Q: The target is dTTP/UTP pyrophosphatase: MTSNPNSLFNPLPTFPKLLLASKSPRRHQLLRDSGFDFELVEIDADENYPADLTPEEICTFLAEHKSQHHQSPIQEKILVTADTIVFINNRVLNKPANAQEAAEMLTALSNQTHTVYTGVCLRNDNQTHTFYDKTEVTFHPLTAAEIQHYIENFAPYDKAGSYGVQDWMGYIGVKGIQGCFYNVMGFPIAKFYRELTAFCQNQQSRKT

The starting nanobody, numbered sequentially along its chain, is: EVQLVESGGGLVQAGGSLRLSCVASGITLEFSSLAWYRQPPGNERDWVATIGDDDPKYADSVKGRFTVSRDNAKNTLYLQMNSLEPEDTATYYCWDITNHIWGQGTLVTVSS

Predicted starting complex, target first:
């Protein structure tokens, strides 16, 4: 607890060190800029999930699945895994394998509202907590020329749905967002902070 | 101030290997999506590989032969090129997608 009126305006609680199991540069940047202390760990997990899952269940399942593939002791730290999906017309849009797939995805998103879901799993040696956030994103109509320009000049192959909200497609193509902007970038940093705070307090209560 | 500097290009015989490096200064590569592009003589730049969120992605023409990786401690992006063919002759560019910064390029020439 840091709510001393004479503090140097450091609002973050003292959290355990995080182990971040994500290769996403966007997630790295968001956590670093928000002041979290973390180490990177590698996890090799497939991205398969059961049929019949809702989008909420897909992202939380995959976040948990990644977490379970970390077999080393976590000790005094908190393992963080995440998975982001883009959902439109009852289907998930993955990362495109090539330019043709990217164009097909952007065409499907054009002049439509889609939903971005991110599942996040927090784990220590005693407990696991998984949550998600969702954000609706609406695009203006996109022309074929705009789509082609984006793919050729921004290489969106590492992004679900073939776009980044923080880049040129976000500048000219996004009509509106309902929900957390950073969730669309790939990590719901505000909800994460609140859920992490509760996770640490729940751990403290159990020790009492 | 901010720059990307490629190195490791040169002349190599067909079937050979080269490892390209791209060293960043003024930025931290860990926070970027990164790509390699190449420009064959007299042609436009072509995408080669991207490394960012998950496993790297590759153009079909280089899959199985090229491997992109990064070393965050050295602030360096790598491209390991194996089984080189004369068609791989190009100037290779490092591209920081997030910050919109290109390197100067390094020439790779593959002789028959």
């Amino acid at each position: 607890m840091t709510s001393n009126p004479n503090s140097l305006f450091n609002p973050l609680p003292t959290f355990p060190k995080l182990l971040l199991a994500s290769k996403s540069p966007r997630r790295h940047q968001l956590l670093r800029d928000s002041g979290f202390d973390f180490e990177l760990v590698e996890i090799d997990a497939d991205e398969n999930y059961p049929a019949d899952l809702t989008p909420e269940e897909i992202c939380t399942f995959l976040a948990e699945h990644k977490s379970q593939h970390h077999q080393s002791p976590i000790q005094e730290k908190i393992l963080v895994t995440a998975d982001t999906i883009v959902f439109i017309n009852n289907r998930v849009l993955n990362k495109p394998a090539n330019a043709q797939e990217a164009a097909e995805m952007l065409t499907a998103l054009s002049n439509q509202t889609h939903t971005v879901y991110t599942g996040v799993c927090l784990r220590n040696d005693n407990q696991t907590h998984t949550f998600y956030d969702k954000t609706e994103v609406t695009f203006h109509p996109l022309t074929a020329a705009e789509i082609q320009h984006y793919i050729e000049n921004f290489a969106p192959y590492d992004k679900a749905g073939s776009y980044g909200v923080q880049d040129w497609m976000g500048y000219i193509g996004v009509k509106g967002i309902q929900g957390c902007f950073y969730n669309v970038m790939g990590f719901p940093i505000a909800k994460f902070y609140r859920e992490l705070t509760a996770f640490c307090q729940n751990q403290q209560s159990r020790k009492t | 101030e901010v720059q990307l500097v490629e190195s490791g290009g040169g002349l190599v015989q067909a079937g050979g290997s080269l490892r390209l490096s791209c060293v960043a200064s003024g930025i931290t590569l860990e926070f970027s999506s990164l790509a390699w592009y190449r420009q064959p003589p007299g042609n436009e730049r072509d995408w080669v590989a991207t490394i960012g969120d998950d496993d790297p992605k590759y153009a079909d023409s280089v899959k199985g032969r090229f491997t992109v990786s990064r070393d965050n401690a050295k602030n360096t992006l790598y491209l390991q090129m194996n089984s080189l063919e004369p068609e791989d002759t190009a100037t290779y560019y490092c591209w920081d997608i997030t910050n919109h910064i290109w390197g100067q390029g390094t020439l790779v020439t593959v002789s028959s």

A: All structures and binding outcomes here are computational predictions, and none has been measured.

Q: In the nanobody, Ser32 of CDR1 grazes the target's Pro25, and His100 of CDR3 rests against the target's Phe154. Is the S32D/H100K mutant an improvement over the starting design?

A: No, it's a predicted step backward, so the starting design remains the parent. The mutant cannot be placed reliably on the target, and neither edit can be blamed separately.

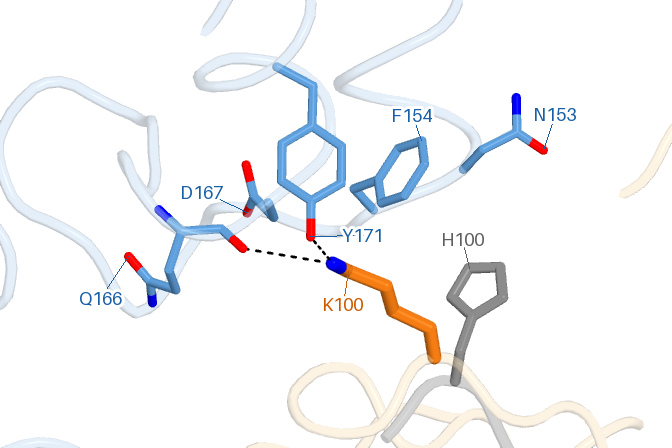
H100K is shown with the old side chain in gray, the new one in orange, and target residues including Phe154 and Tyr171 in blue. Dashes in these pictures mark polar contacts in a single prediction; the text follows the consensus of the predictions, so the two can differ.

Q: F31Y/W95R changes Phe31 in CDR1, which lies against the target's His28 and Gln29, and Trp95 in CDR3, which just reaches its Asn153. Is this mutant a stronger binder?

A: Yes, it is predicted to be stronger and becomes the parent. Tyr31 keeps the old contacts and also packs against and hydrogen-bonds to the target's Arg32, while Arg95 hydrogen-bonds to the backbone of Asn153. Either new polar link could account for the gain.

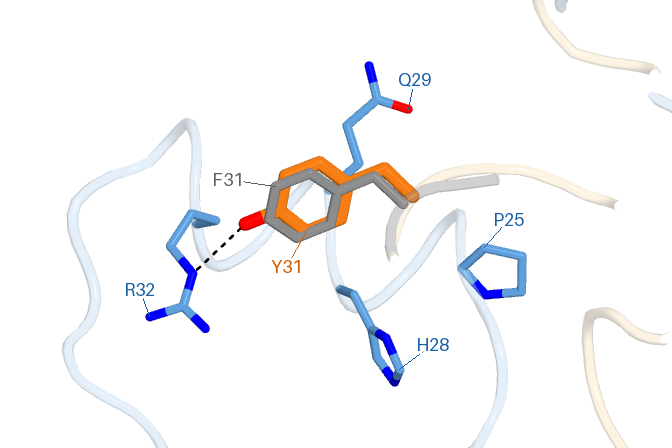
F31Y appears beside the target's Pro25, His28, Gln29 and Arg32.

Q: In CDR2, Gly52 brushes the target's Lys23, Pro25 and Asp158. Its neighbor Asp53 hydrogen-bonds to the target's Ser24, contacts Asp158 and forms salt bridges with Arg26 and Lys95. Does G52A/D53E leave binding unchanged?

A: No, computed binding drops sharply, and the parent stays. No trustworthy pose emerges. Both edits add bulk, so crowding is plausible, but this pair cannot show which matters.

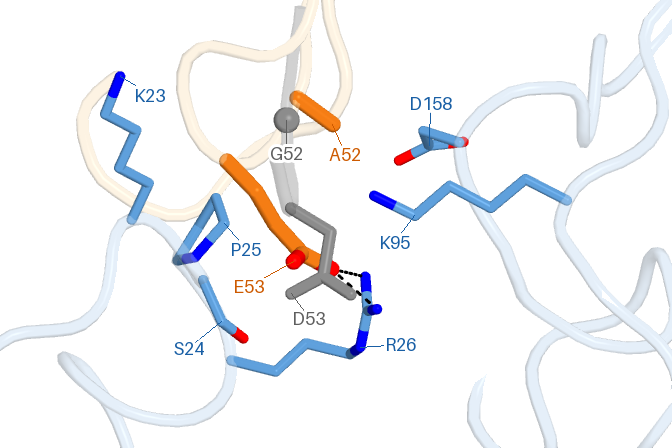
G52A/D53E is drawn with the target's Ser24, Arg26, Lys95 and Asp158.

Q: D53T alone replaces that aspartate, the partner of the target's Arg26 and Lys95, with threonine. Does it improve on the parent?

A: No, it's a large step backward in the prediction and is dropped. Its position on the target is uncertain, but neutral threonine cannot form salt bridges, which probably explains the loss.

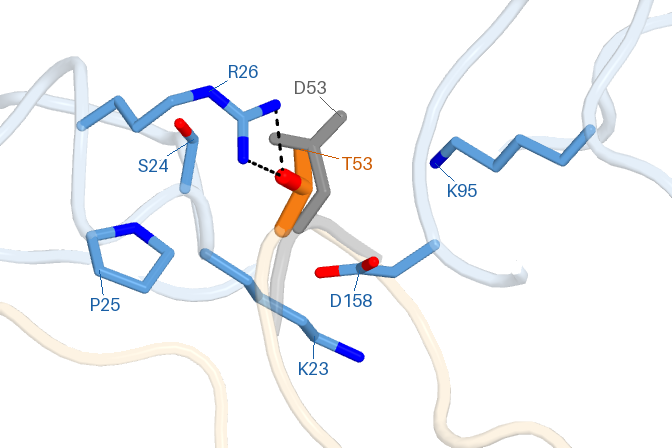
D53T is shown among the target's Ser24, Arg26, Lys95 and Asp158.

Q: Y31H puts a smaller ring where Tyr31 meets the target's His28, Gln29 and Arg32. Is this a stronger binder?

A: No, it is expected to be weaker, so Tyr31 stays. His31 still contacts Gln29 and hydrogen-bonds to Arg32, but no longer lies against His28. That suggests ring coverage of this target helix matters beyond the hydrogen bond.

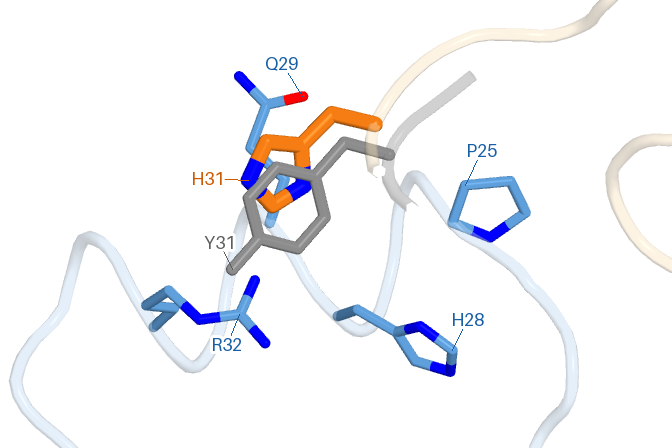
Y31H faces the target's His28, Gln29 and Arg32.

Q: D53S puts a small hydroxyl side chain where Asp53 engages the target's Ser24, Arg26, Lys95 and Asp158. Is binding unchanged?

A: No, predicted binding falls steeply, and Asp53 is kept. There is no dependable pose to inspect. Since unbranched serine fails as threonine does, the missing charge is a likelier cause than branching.

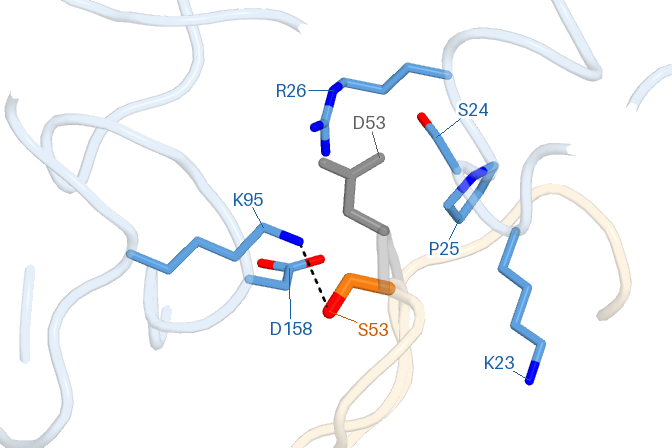
D53S appears with the target's Ser24, Arg26, Lys95 and Asp158.

Q: G52D adds an acid at Gly52, which only skims the target's Lys23, Pro25 and Asp158. Is that an improvement over the parent?

A: No, it is modelled as a major setback and is discarded. The mutant has no well-defined placement. An aspartate might not fit here, or might be repelled by Asp158.

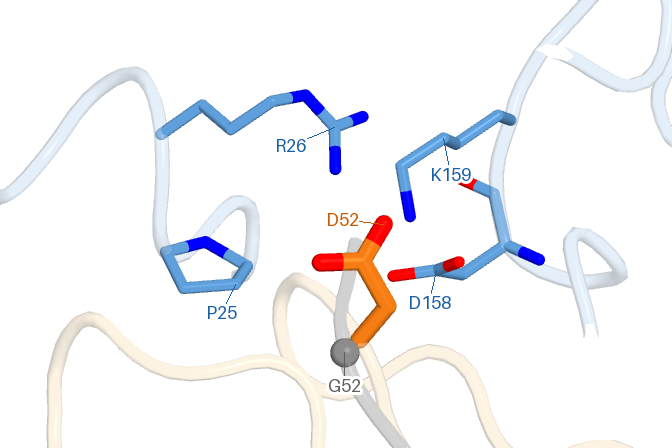
G52D is laid onto the parent's pose, near the target's Pro25, Arg26, Asp158 and Lys159.

Q: Thr50 in CDR2 sits against the target's Asp158. Is the T50V mutant a stronger binder?

A: Yes, stronger by prediction, and it is the new parent. Val50 touches the target's Ala155 as well as Asp158. The backbones of the binder's Gly52 and Asp53 now hydrogen-bond to Asp158, while its Ser33 stops doing so, and Asp53 trades packing against the target's Ser24 for Lys159. Swapping a hydroxyl for a methyl probably suits nonpolar Ala155 and helps the loop settle.

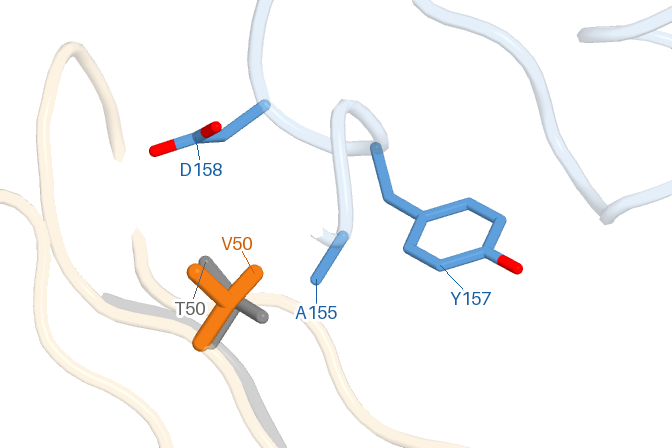
T50V sits beside the target's Ala155, Tyr157 and Asp158.

Q: E30A/V50A trims both Glu30 in CDR1, now salt-bridged to the target's Arg32, and Val50, which contacts its Ala155 and Asp158. Does binding stay the same?

A: No, computed binding goes far down, and neither edit is kept. The complex is too uncertain to read. Losing the salt bridge, the valine's packing or both could be responsible.

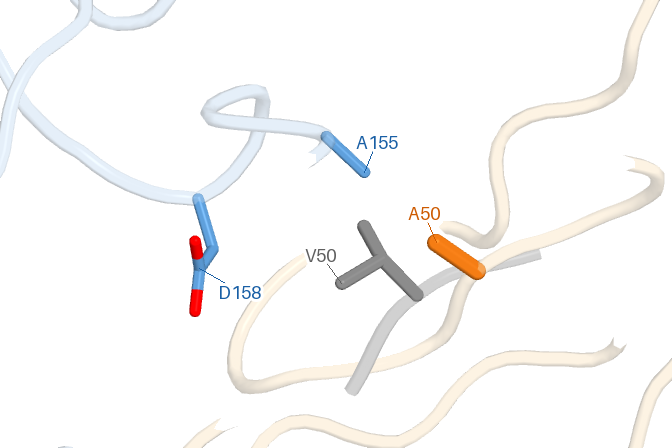
V50A is shown with the target's Ala155 and Asp158.

Q: H100Y changes the CDR3 histidine resting on the target's Phe154. Is this mutant an improvement?

A: Yes, a predicted improvement, and it becomes the parent. Tyr100 rests on the same Phe154, so the contacts alone do not explain the gain. A larger, less polar ring may pack better there.

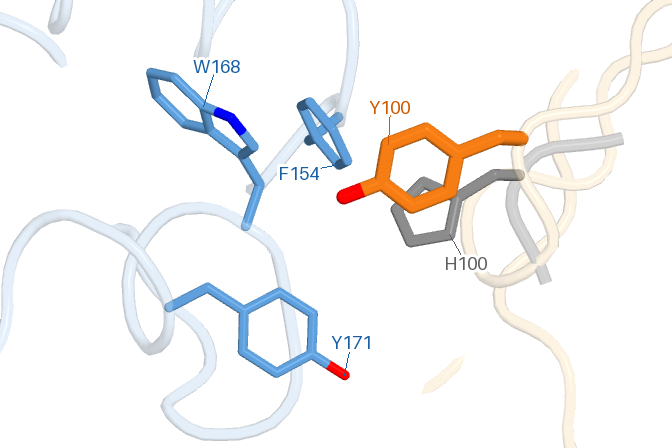
H100Y is drawn near the target's Phe154, Trp168 and Tyr171.

Q: G52A, by itself, adds a methyl to Gly52, whose backbone now hydrogen-bonds to the target's Asp158. Does this mutant bind more strongly?

A: No, it is predicted to bind far more weakly, so glycine stays. Ala52 presses against Asp158, and the backbone hydrogen bonds from binder positions 52 and 53 disappear. Asp53 also loses a salt bridge to the target's Lys159, and the binder's Asp54 stops packing against the target's Lys95. Together with G52D, this suggests that a side chain here keeps the loop from seating.

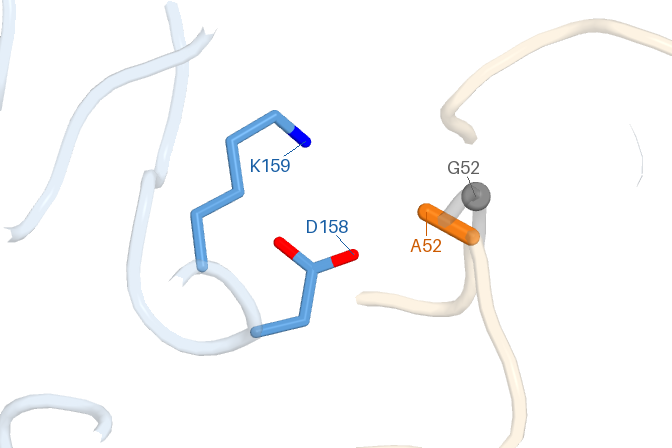
G52A appears next to the target's Asp158 and Lys159.

Q: Asp55 in CDR2 forms a salt bridge with the target's Lys23. Does D55Y leave binding unchanged?

A: Yes, predicted binding is about the same, and the parent keeps Asp55. Tyr55 lies against Lys23 instead. Either this packing compensates for the salt bridge, or the bridge contributes little.

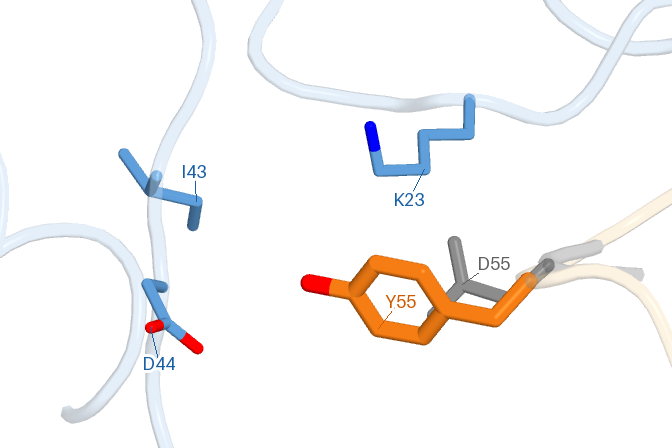
D55Y is shown with the target's Lys23, Ile43 and Asp44.

Q: Ser33 in CDR1 makes only glancing contact with the target's Lys159. Is S33D an improvement over the parent?

A: Yes, it is computed to be better and is carried forward. Asp33 forms salt bridges with the target's Arg26 and Lys159, which apparently outweigh the like charge of nearby Asp158. The binder's Glu30 and Asp53 gain hydrogen bonds to the target's His28 and Ser24, respectively, while the backbone of Tyr31 loses one to Arg26.

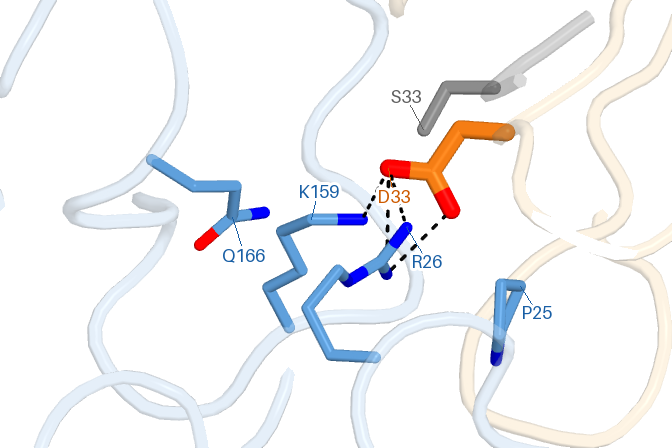
S33D lies among the target's Pro25, Arg26, Lys159 and Gln166.

Q: Asp54 in CDR2 packs and pairs with the target's Lys95, but also sits near its negatively charged Glu47. Is the D54G mutant a stronger binder?

A: No, it is expected to bind about as well, and the parent stands. Gly54 only grazes the target's Lys23, Lys95 and Asp158. The binder's Asp53 gains a backbone-to-backbone hydrogen bond with the target's Ser24 but comes close to the like charge of Asp158. The gains and losses may roughly cancel.

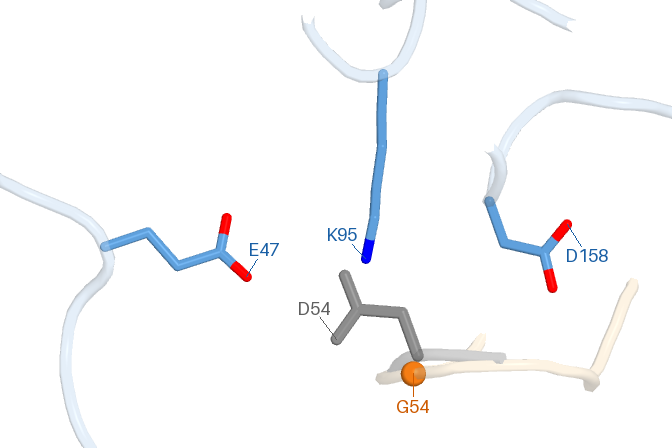
D54G is drawn with the target's Glu47, Lys95 and Asp158.

Q: D33E/T98W lengthens Asp33, which bridges the target's Arg26 and Lys159, and enlarges Thr98 in CDR3, which scarcely reaches Arg26. Is binding unaffected?

A: No, modelled binding falls a long way, and the parent is retained. Glu33 keeps the salt bridges but lies near the target's acidic Asp167 as well as Asp158. Trp98 packs against the target's Arg26, Gln166 and Met185. The binder's Asp53 also nears Asp158, and Glu30 loses its hydrogen bond to the target's His28. Charge repulsion or the tryptophan's bulk could be responsible, but their effects cannot be separated.

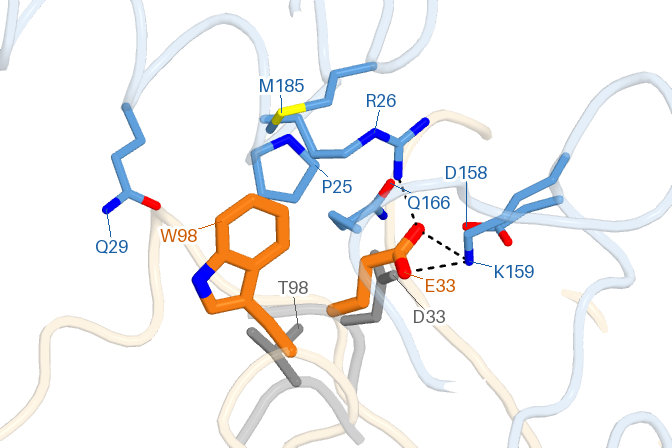
D33E/T98W is shown with the target's Arg26, Asp158, Lys159, Gln166 and Met185.

Q: Which design comes out best overall?

A: The F31Y/S33D/T50V/W95R/H100Y mutant, which has a confidently modelled interface and is predicted to bind far better than the starting nanobody.

Its sequence is: EVQLVESGGGLVQAGGSLRLSCVASGITLEYSDLAWYRQPPGNERDWVAVIGDDDPKYADSVKGRFTVSRDNAKNTLYLQMNSLEPEDTATYYCRDITNYIWGQGTLVTVSS

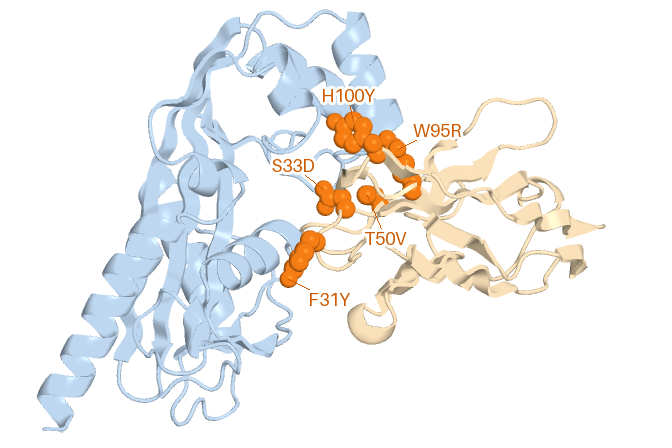
The final complex shows the target in pale blue and the binder in pale orange, with side chains that differ from the start as orange spheres.

Q: What does this target want from a binder?

A: The predictions favor aspartates at binder positions 33 and 53, facing the target's Arg26 and Lys159. They also favor glycine at 52, whose backbone reaches the target's Asp158, and a compact, nonpolar valine at 50 against its Ala155.

Around that center, they favor tyrosines. Tyr31 covers the target's His28 and Gln29 and joins the binder's Glu30 in engaging Arg32. In the final model, Tyr100 lies against the target's Phe154 and Tyr171 and hydrogen-bonds to its Trp168 backbone. Arg95 reaches the target's Asn153 backbone, though its own benefit is never isolated. Binder positions 54 and 55 appear more tolerant, despite their salt bridges.

The predictions argue against adding a side chain at 52, neutralizing 53 or using histidine at 31. S32D/H100K, E30A/V50A and D33E/T98W are disfavored as pairs, and the last of these shows that added packing need not improve predicted binding.